# A nanobody interface on the protease Prp

Target, the ribosomal processing cysteine protease Prp from Bacillota: MTEVVLFRDTEHNIVGYVAEGHSGYGEHGEDIVCAAISVLTQTALLSLNRVCEIREKDIEFELEDGYIRAMLSGDIEAEAREKANIVLGSMTVGLESVAEQYPDFITLKYREVD

Starting nanobody: EVQLQASGGGFVQPGGSLRLSCAASGSISGLNSIGWFRQAPGKEREFVSAILVQFESGSYYADSVKGRFTISRDNSKNTVYLQMNSLRAEDTATYYCAPTLLLGSVSSVAYWGQGTQVTVSS

The two are predicted to dock like this:
């Protein structure tokens, strides 16, 4: 079971995420779900820097086996923030689709932050 | 296409140290991540450590090596290093470095180059 938490600001844009519990590769045919979550969350992290041009210092992130966390931090220019909204929104669409198709393997939750 | 070559293996006593090198034939800036993997005799290939090429602090370790191994890179030499400290007999394996799309995923490696042998013997 993988738990994914999406963090939203007061404008309802995604500002970060945590995914935990996706380290059980290959044990029960759940490789597809774990791989999907991993690709979505890791690609989003890479895209914040490569596509949105957000500096590494303005992204708080942590990677461990079966765990990824990323949070936008610092002073981010409005144009870069708009690109990040699109990138993280796209990731969210993908995660929601996985959760709808595989409800026994993923829990998706939302949290508000200021 | 960037080619990666692992080197620096050898024989070492338990508790010893080795540093492995992963030299690229060209710039690594277009890769997502570079990982170290290992295969002991009679075992499947397993993840050891990886680094996100885009981030200076984007390193990741298997639980079995965390605290003992350190991955790093030198952009001026297009080389990634694996510093292995406090080596144990169970670290004996052929070590490979490869570009990877997914951190920690053996299945995301498109091809395997030659590895470098690390032997930890008491």
């Amino acid at each position: 079971m993988t738990e994914v938490v999406l963090f939203r600001d007061t404008e309802h844009n995604i500002v970060g995420y945590v995914a935990e519990g996706h380290s059980g590769y290959g044990e029960h045919g759940e490789d597809i779900v774990c791989a999907a979550i991993s690709v979505l969350t890791q690609t989003a992290l890479l895209s914040l820097n490569r596509v949105c041009e957000i500096r590494e210092k303005d992204i708080e992130f942590e990677l461990e086996d079966g765990y990824i966390r990323a949070m936008l931090s610092g002073d981010i220019e409005a144009e870069a923030r708009e690109k990040a909204n699109i990138v993280l929104g796209s990731m969210t669409v993908g995660l929601e689709s996985v959760a709808e198709q595989y409800p026994d393997f993923i829990t998706l939750k939302y949290r508000e932050v200021d | 296409e960037v080619q990666l070559q692992a080197s620096g293996g050898g024989f070492v006593q338990p508790g010893g140290s080795l540093r492995l090198s992963c030299a690229a034939s060209g710039s690594i800036s277009g890769l997502n991540s570079i990982g170290w993997f290992r295969q002991a005799p009679g075992k499947e290939r397993e993840f050891v450590s990886a680094i996100l090429v885009q981030f200076e602090s984007g390193s990741y370790y298997a639980d079995s090596v965390k605290g003992r191994f350190t991955i790093s890179r030198d952009n001026s030499k297009n080389t990634v290093y694996l510093q292995m400290n406090s080596l144990r007999a169970e670290d004996t394996a052929t070590y490979y470095c490869a570009p990877t799309l997914l951190l920690g995923s053996v299945s995301s490696v498109a091809y395997w180059g030659q590895g470098t042998q690390v032997t930890v013997s008491s």

The site centers on a target helix running from about Asp31 to Arg50. Beside it lie strands carrying Ala19, Phe61, Leu63, Tyr67 and Ile68, and loops around Tyr25 and Gly66. Numbering is sequential along each chain, with no antibody scheme.

Every structure and effect here is computed, and none rests on a binding measurement. Changes are made only in the binder, each time on the current lead, the best design so far.

## CDR2 and CDR3 along the helix

Methionine in place of Leu52 is predicted to stabilize the complex. This CDR2 side chain keeps leucine's contacts with target Leu46 and Leu63 and adds Gln42 and Leu45, probably helped by its longer, flexible shape. The pose shifts, and binder Leu103 settles against target Ala19 and Ile37. This mutant becomes the current lead.

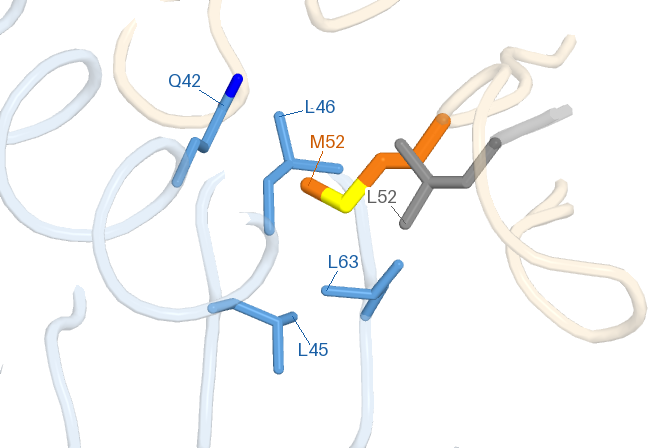
Methionine (new side chain, orange) in place of Leu52 (old, gray), with target Gln42, Leu45, Leu46 and Leu63 (blue). These views use one predicted model apiece and draw its polar contacts as dashes; the text counts only contacts that most of the models share.

With proline in place of Ser107 in CDR3, the prediction is a less stable complex. Serine hydrogen-bonds to target Asp31, whereas proline has no donor and only grazes target Tyr25. The missing bond is a likely cause.

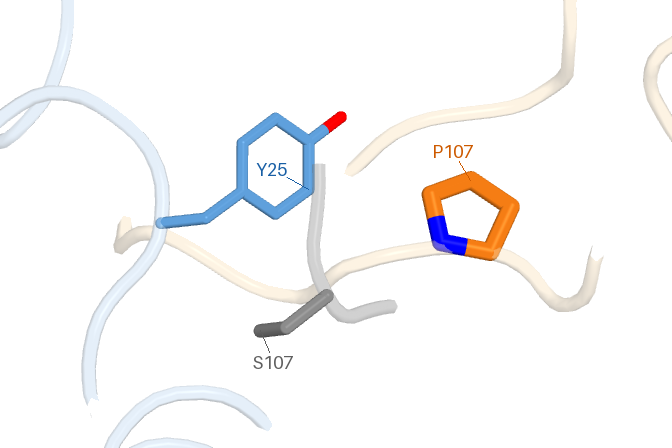
Proline in place of Ser107 near target Tyr25, with the old binder overlaid on the new pose.

Phenylalanine in place of Leu103 is predicted to destabilize the complex greatly. Leucine nestles among target Ala19, Glu20, Ile37 and Gly66, its backbone bonded to Ser38. The ring lies on target Leu63 instead, in a shifted pose, which suggests that it fits leucine's pocket poorly.

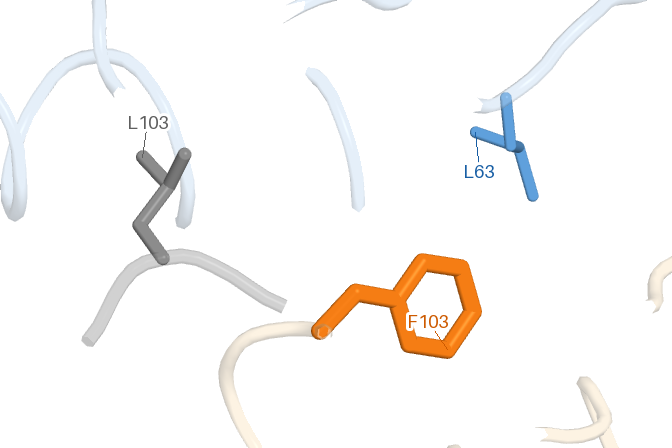
Phenylalanine in place of Leu103 beside target Leu63, with the old binder overlaid on the new pose.

Leucine in place of Thr100 brings a large predicted loss of stability. Threonine only brushes target Gln42 and leucine makes no lasting contact, so direct contacts do not explain it. The pose moves, perhaps because threonine helps shape CDR3.

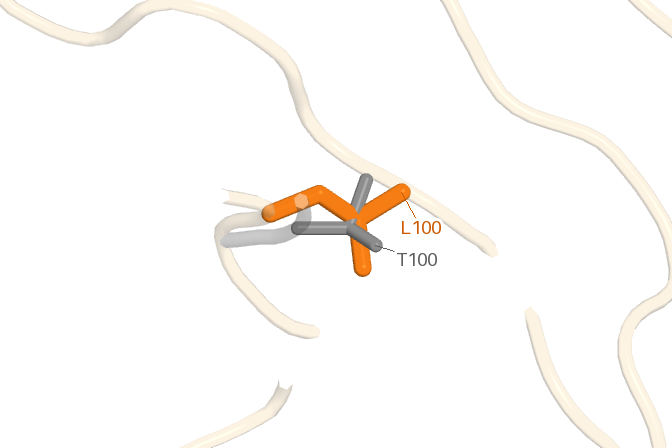
Leucine in place of Thr100, with the old binder overlaid on the new pose and no target residue close enough to draw.

One mutant combines arginine in place of both Ser33 and Leu101 with isoleucine in place of both Leu103 and Val106. It is predicted to destabilize the complex severely, and no reliable pose emerges. Leu101 ordinarily covers target Ala35, Ser38 and Val39, an unpromising spot for a charge, but no change can be singled out.

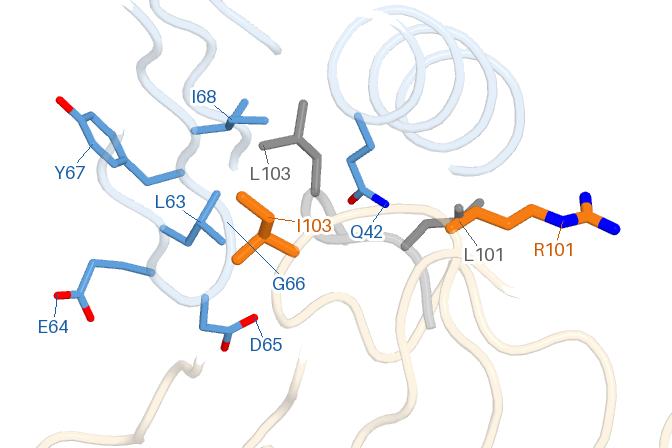
Isoleucine in place of Leu103 and arginine in place of Leu101, overlaid on the earlier pose near target Gln42 and Leu63 through Ile68.

Isoleucine in place of Leu102 makes the modelled complex much less stable. Leucine contacts target Gln42 and Ile68, and its backbone hydrogen-bonds to Gln42 and Gly66. Isoleucine ends up on target Ala35, Ser38 and Val39, while binder Leu103 takes over the Gln42 bond. The loop appears to slip by one residue, possibly because isoleucine branches so close to the backbone.

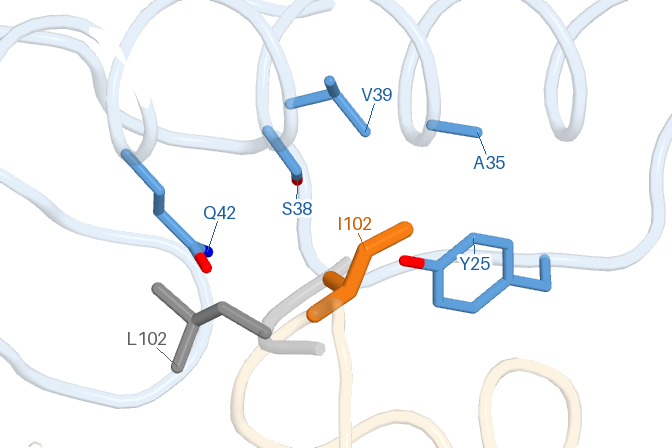
Isoleucine in place of Leu102 near target Ala35, Ser38, Val39 and Gln42, with the old binder overlaid on the new pose.

## CDR1 and the Asp31 edge

Phenylalanine in place of Asn32 is predicted to stabilize the complex. Asparagine rests only on target Leu46, while the ring spans Val39, Gln42 and Leu46, plausibly burying more of this largely nonpolar helix face. The change is carried forward.

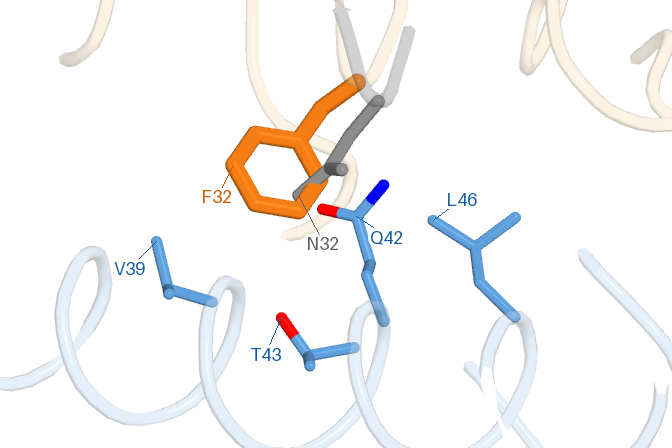
Phenylalanine in place of Asn32, with target Val39, Gln42, Thr43 and Leu46.

Glutamine in place of Ser33, alanine in place of Leu102, glycine in place of Ser105 and arginine in place of Ser107 together give a predicted gain in stability. Gln33 hydrogen-bonds to target Gln42, which serine hardly reached. Ala102 gives up leucine's packing but keeps the backbone bonds to target Gln42 and Gly66, and Gly105 drops a hydrogen bond to target Asp65.

Arg107 lies along target Gly24 and Tyr25, bonds to the Gly26 backbone and forms a salt bridge with Asp31. The new polar contacts may outweigh the losses, though individual contributions are unknown. All four changes enter the current lead.

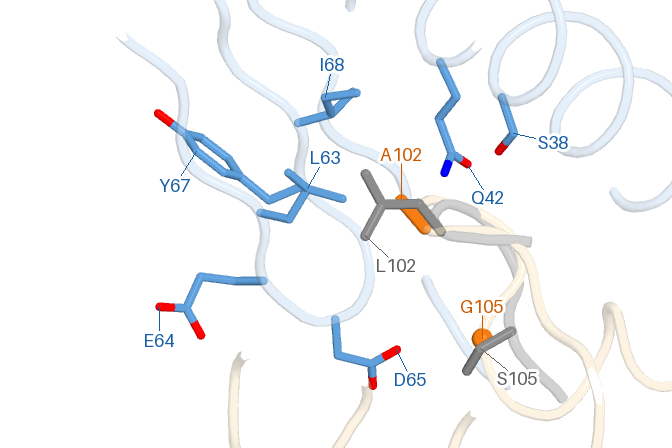
Alanine in place of Leu102 and glycine in place of Ser105, with target Gln42, Leu63, Asp65 and Ile68.

Predicted stability falls sharply with leucine in place of both Phe32 and Met52, aspartate in place of Gln54 and proline in place of Val109. Leu32 keeps target Leu46 but loses Val39 and Gln42. Leu52 still packs, and position 109 stays off the target. Asp54 gains a salt bridge to target Arg50, evidently too little to rescue the combination.

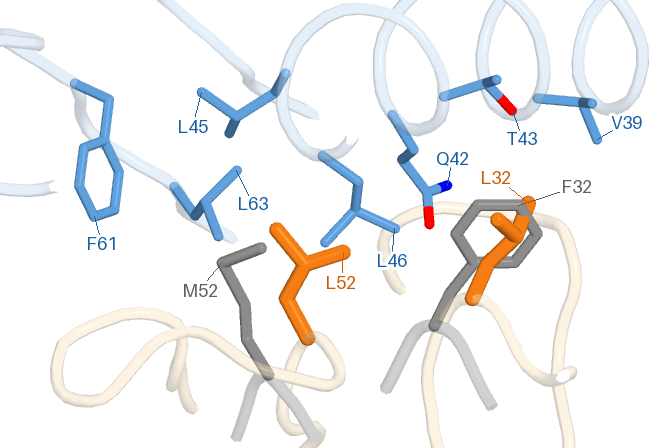
Leucine in place of both Met52 and Phe32, with target Val39, Gln42, Leu45, Leu46 and Leu63.

Aspartate in place of Gly104 leaves predicted stability essentially unchanged, and the current lead stands. Where glycine made little contact, aspartate touches target Cys34 and bonds to the Ala35 backbone. It also sits near the like charge of target Asp31, and binder Arg107 loses its backbone partner, so gains and costs may cancel.

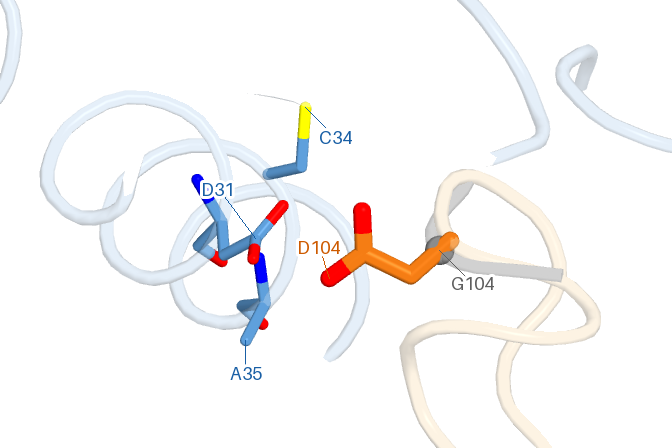
Aspartate in place of Gly104, with target Asp31, Cys34 and Ala35.

## The helix face and the Ile37 pocket

Asparagine in place of both Phe32 and Gln54, with leucine in place of both Met52 and Ala102, is predicted to destabilize the complex heavily. Both asparagines merely skim the helix, the bond from position 54 to target Arg50 disappears, and Leu52 lets go of target Leu45. Leu102 regains packing around target Ile68, apparently without offsetting the thinner helix coverage.

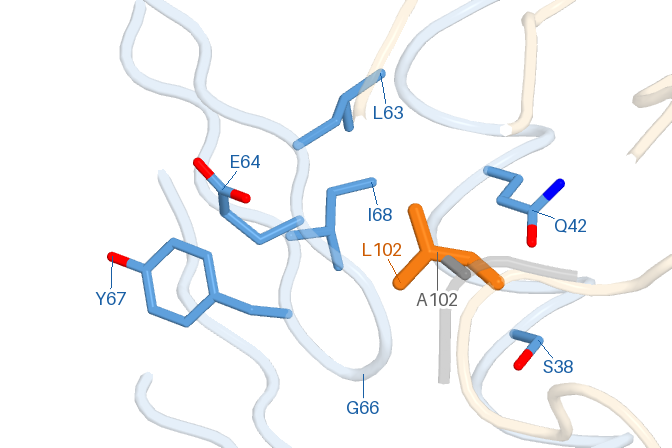
Leucine in place of Ala102, with target Gln42, Leu63, Gly66, Tyr67 and Ile68.

A far less stable complex is predicted for tryptophan in place of both Met52 and Leu103, phenylalanine in place of Gly104 and asparagine in place of Arg107. All three rings find target surface, but Trp103 lacks leucine's backbone bond to target Ser38, and Asn107 loses the Asp31 salt bridge. Binder Phe32 and Leu101 also shed helix contacts, hinting that the added bulk displaces them.

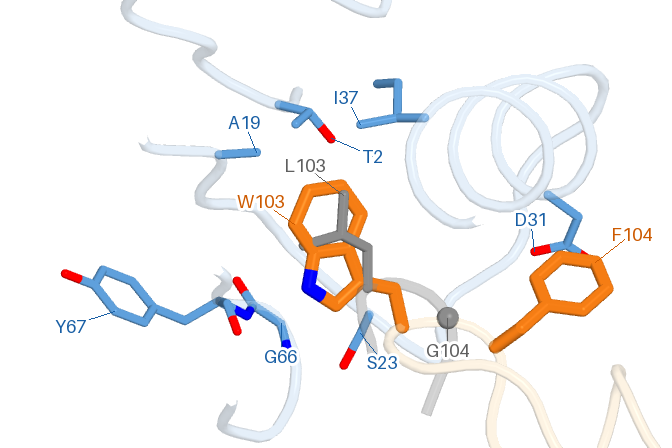
Tryptophan in place of Leu103 and phenylalanine in place of Gly104, with target Ala19, Asp31, Ile37 and Tyr67.

Another mutant carries aspartate in place of Phe32, isoleucine in place of Leu103, leucine in place of Gly105 and serine in place of Arg107. The predicted destabilization is large. The pose shifts, Ile103 leaves the pocket and Ser107 loses hold of the target. Asp32 pairs with target Arg50 and Leu105 touches target Ala35, but these seem poor substitutes.

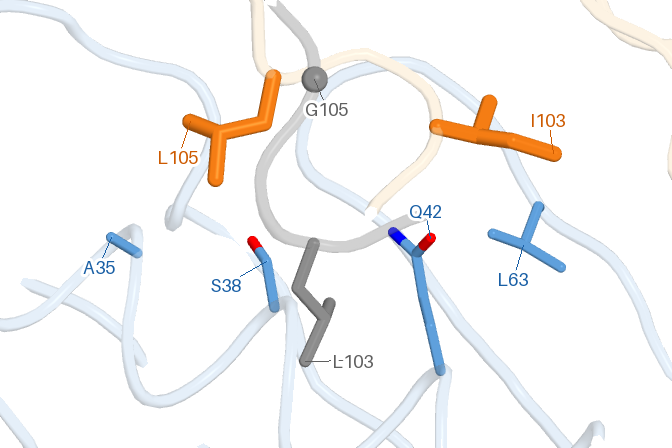
Isoleucine in place of Leu103 and leucine in place of Gly105 near target Ala35, Ser38, Gln42 and Leu63, with the old binder overlaid on the new pose.

Asparagine in place of Phe32, serine in place of Gln33 and leucine in place of both Met52 and Ala102 are together predicted to destabilize the complex substantially. All four restore starting residues. Ser33 still bonds to target Gln42 and both leucines pack well, so the clearest loss is the ring's cover of target Val39 and Gln42. That fits the earlier single change at 32, without proving it the sole cause.

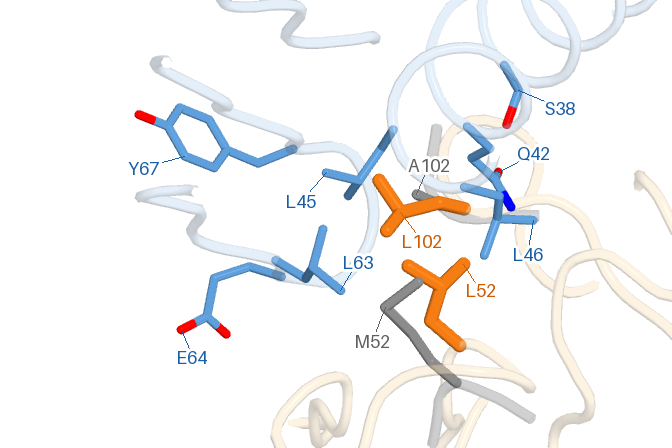
Leucine in place of both Ala102 and Met52, with target Gln42, Leu45, Leu46, Leu63 and Tyr67.

The complex is predicted to be much less stable with tryptophan in place of Phe32, serine in place of Gly58, arginine in place of Leu103 and leucine in place of Val106. Trp32 trades target Val39 for Thr43, while positions 58 and 106 remain peripheral. Arg103 bonds to the target Gly21 backbone but abandons Ala19 and Ile37. A charge in this mostly nonpolar pocket is a plausible contributor.

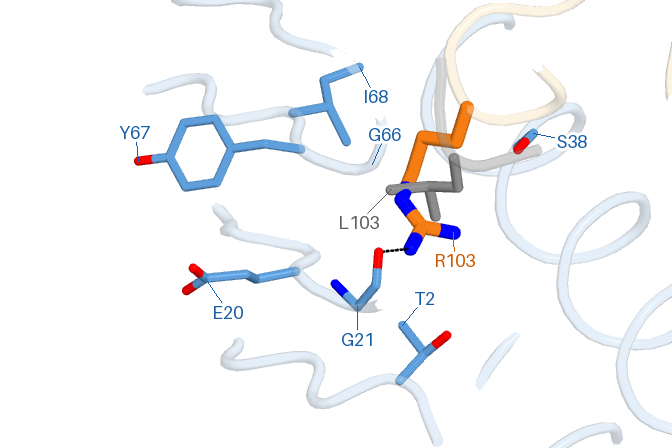
Arginine in place of Leu103, with target Glu20, Gly21, Ser38, Gly66 and Ile68.

Isoleucine in place of Leu101 is predicted to destabilize the complex. It keeps target Val39 and adds a backbone bond to Gln42, but loses Ala35 and Ser38. Binder Ala102 also loses its bond to target Gly66. As at 102, branching near the backbone may disturb the loop.

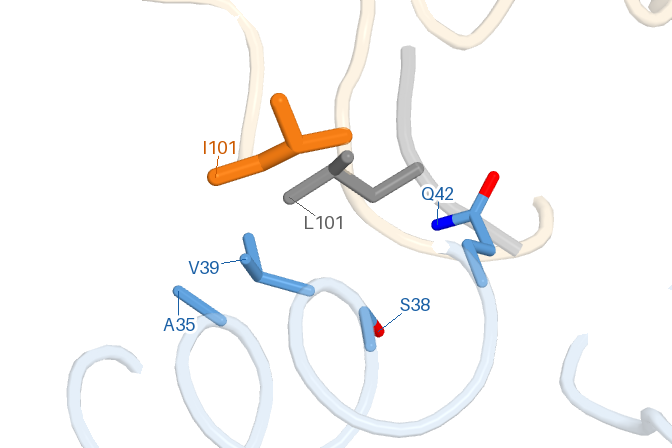
Isoleucine in place of Leu101, with target Ala35, Ser38, Val39 and Gln42.

## Around Leu45 and Phe61

Predicted stability drops with glutamate in place of Met52. Methionine packs against target Leu45 and Leu63, whereas glutamate makes only glancing contact with Leu46 and Leu63, as might be expected of a carboxylate among leucines. The salt bridge from binder Lys66 to target Glu64 goes too.

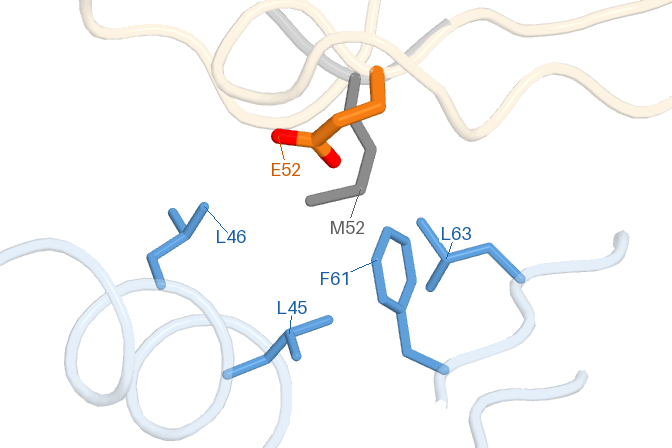
Glutamate in place of Met52, with target Leu45, Leu46, Phe61 and Leu63.

Leucine in place of Phe55, aspartate in place of Ser57, alanine in place of Gly58 and arginine in place of Leu103 are jointly predicted to destabilize the complex greatly. Leu55 keeps the ring's partners and Ala58 gains packing on target Phe61, but Asp57 loses serine's side-chain bond to target Glu56. Arg103 again gives up target Ala19 and Ile37, and here the Ser38 bond as well. Either new charge could be at fault.

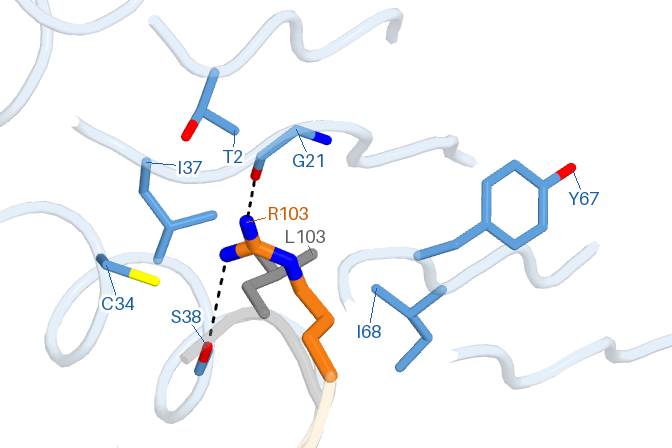
Arginine in place of Leu103, with target Gly21, Ile37, Ser38, Tyr67 and Ile68.

Arginine in place of Phe55 causes a severe predicted destabilization, leaving no dependable pose. The ring normally sits among target Leu45, Leu46, Asn49, Glu56 and Phe61. Despite the nearby acid, this patch probably needs a nonpolar occupant.

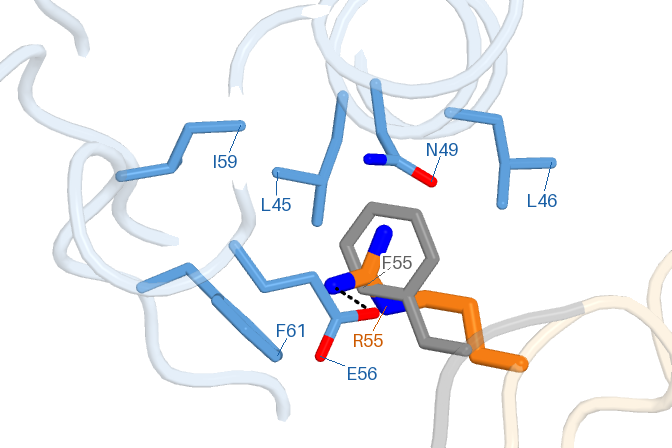
Arginine in place of Phe55, with target Leu45, Leu46, Asn49, Glu56 and Phe61.

## What Prp wants from a binder

The best design carries Phe32, Gln33, Met52, Ala102, Gly105 and Arg107. Its modelled interface is confident, and its complex is predicted to be far more stable than the starting one.

Final nanobody: EVQLQASGGGFVQPGGSLRLSCAASGSISGLFQIGWFRQAPGKEREFVSAIMVQFESGSYYADSVKGRFTISRDNSKNTVYLQMNSLRAEDTATYYCAPTLALGGVRSVAYWGQGTQVTVSS

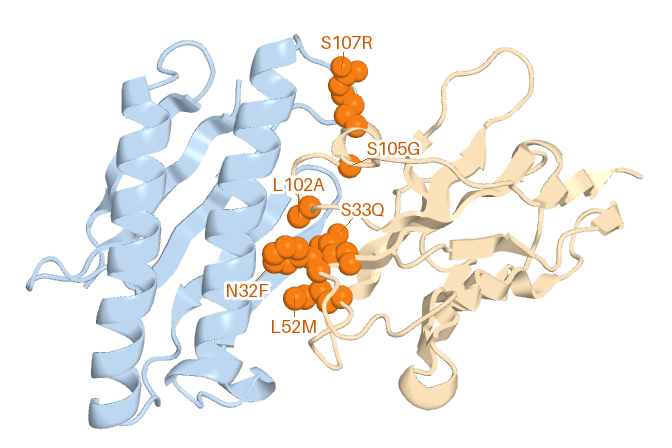
The final complex, with the target pale blue, the binder pale orange and side chains that differ from the start as orange spheres.

The predictions favor nonpolar cover along the target helix: binder Phe32 over Val39 and Leu46, Met52 between Leu45 and Leu63, and Phe55 near Leu45 and Phe61. In CDR3 they favor Leu101 on target Ala35 and Val39, and Leu103 in the pocket formed by Ala19, Ile37 and Ile68. Between them, alanine suffices at 102, where the backbone bonds to target Gln42 and Gly66.

Polar contacts complete the favored interface, although their separate value is less certain. Binder Gln33 meets target Gln42, Gln54 meets Arg50, Ser57 meets Glu56 and Arg107 meets Asp31.

The predictions argue against charges at binder positions 52 and 55, isoleucine at 101 or 102, leucine at 100 and proline at 107. They also favor leaving Leu103 alone, since phenylalanine there and every combination that replaces it fare much worse.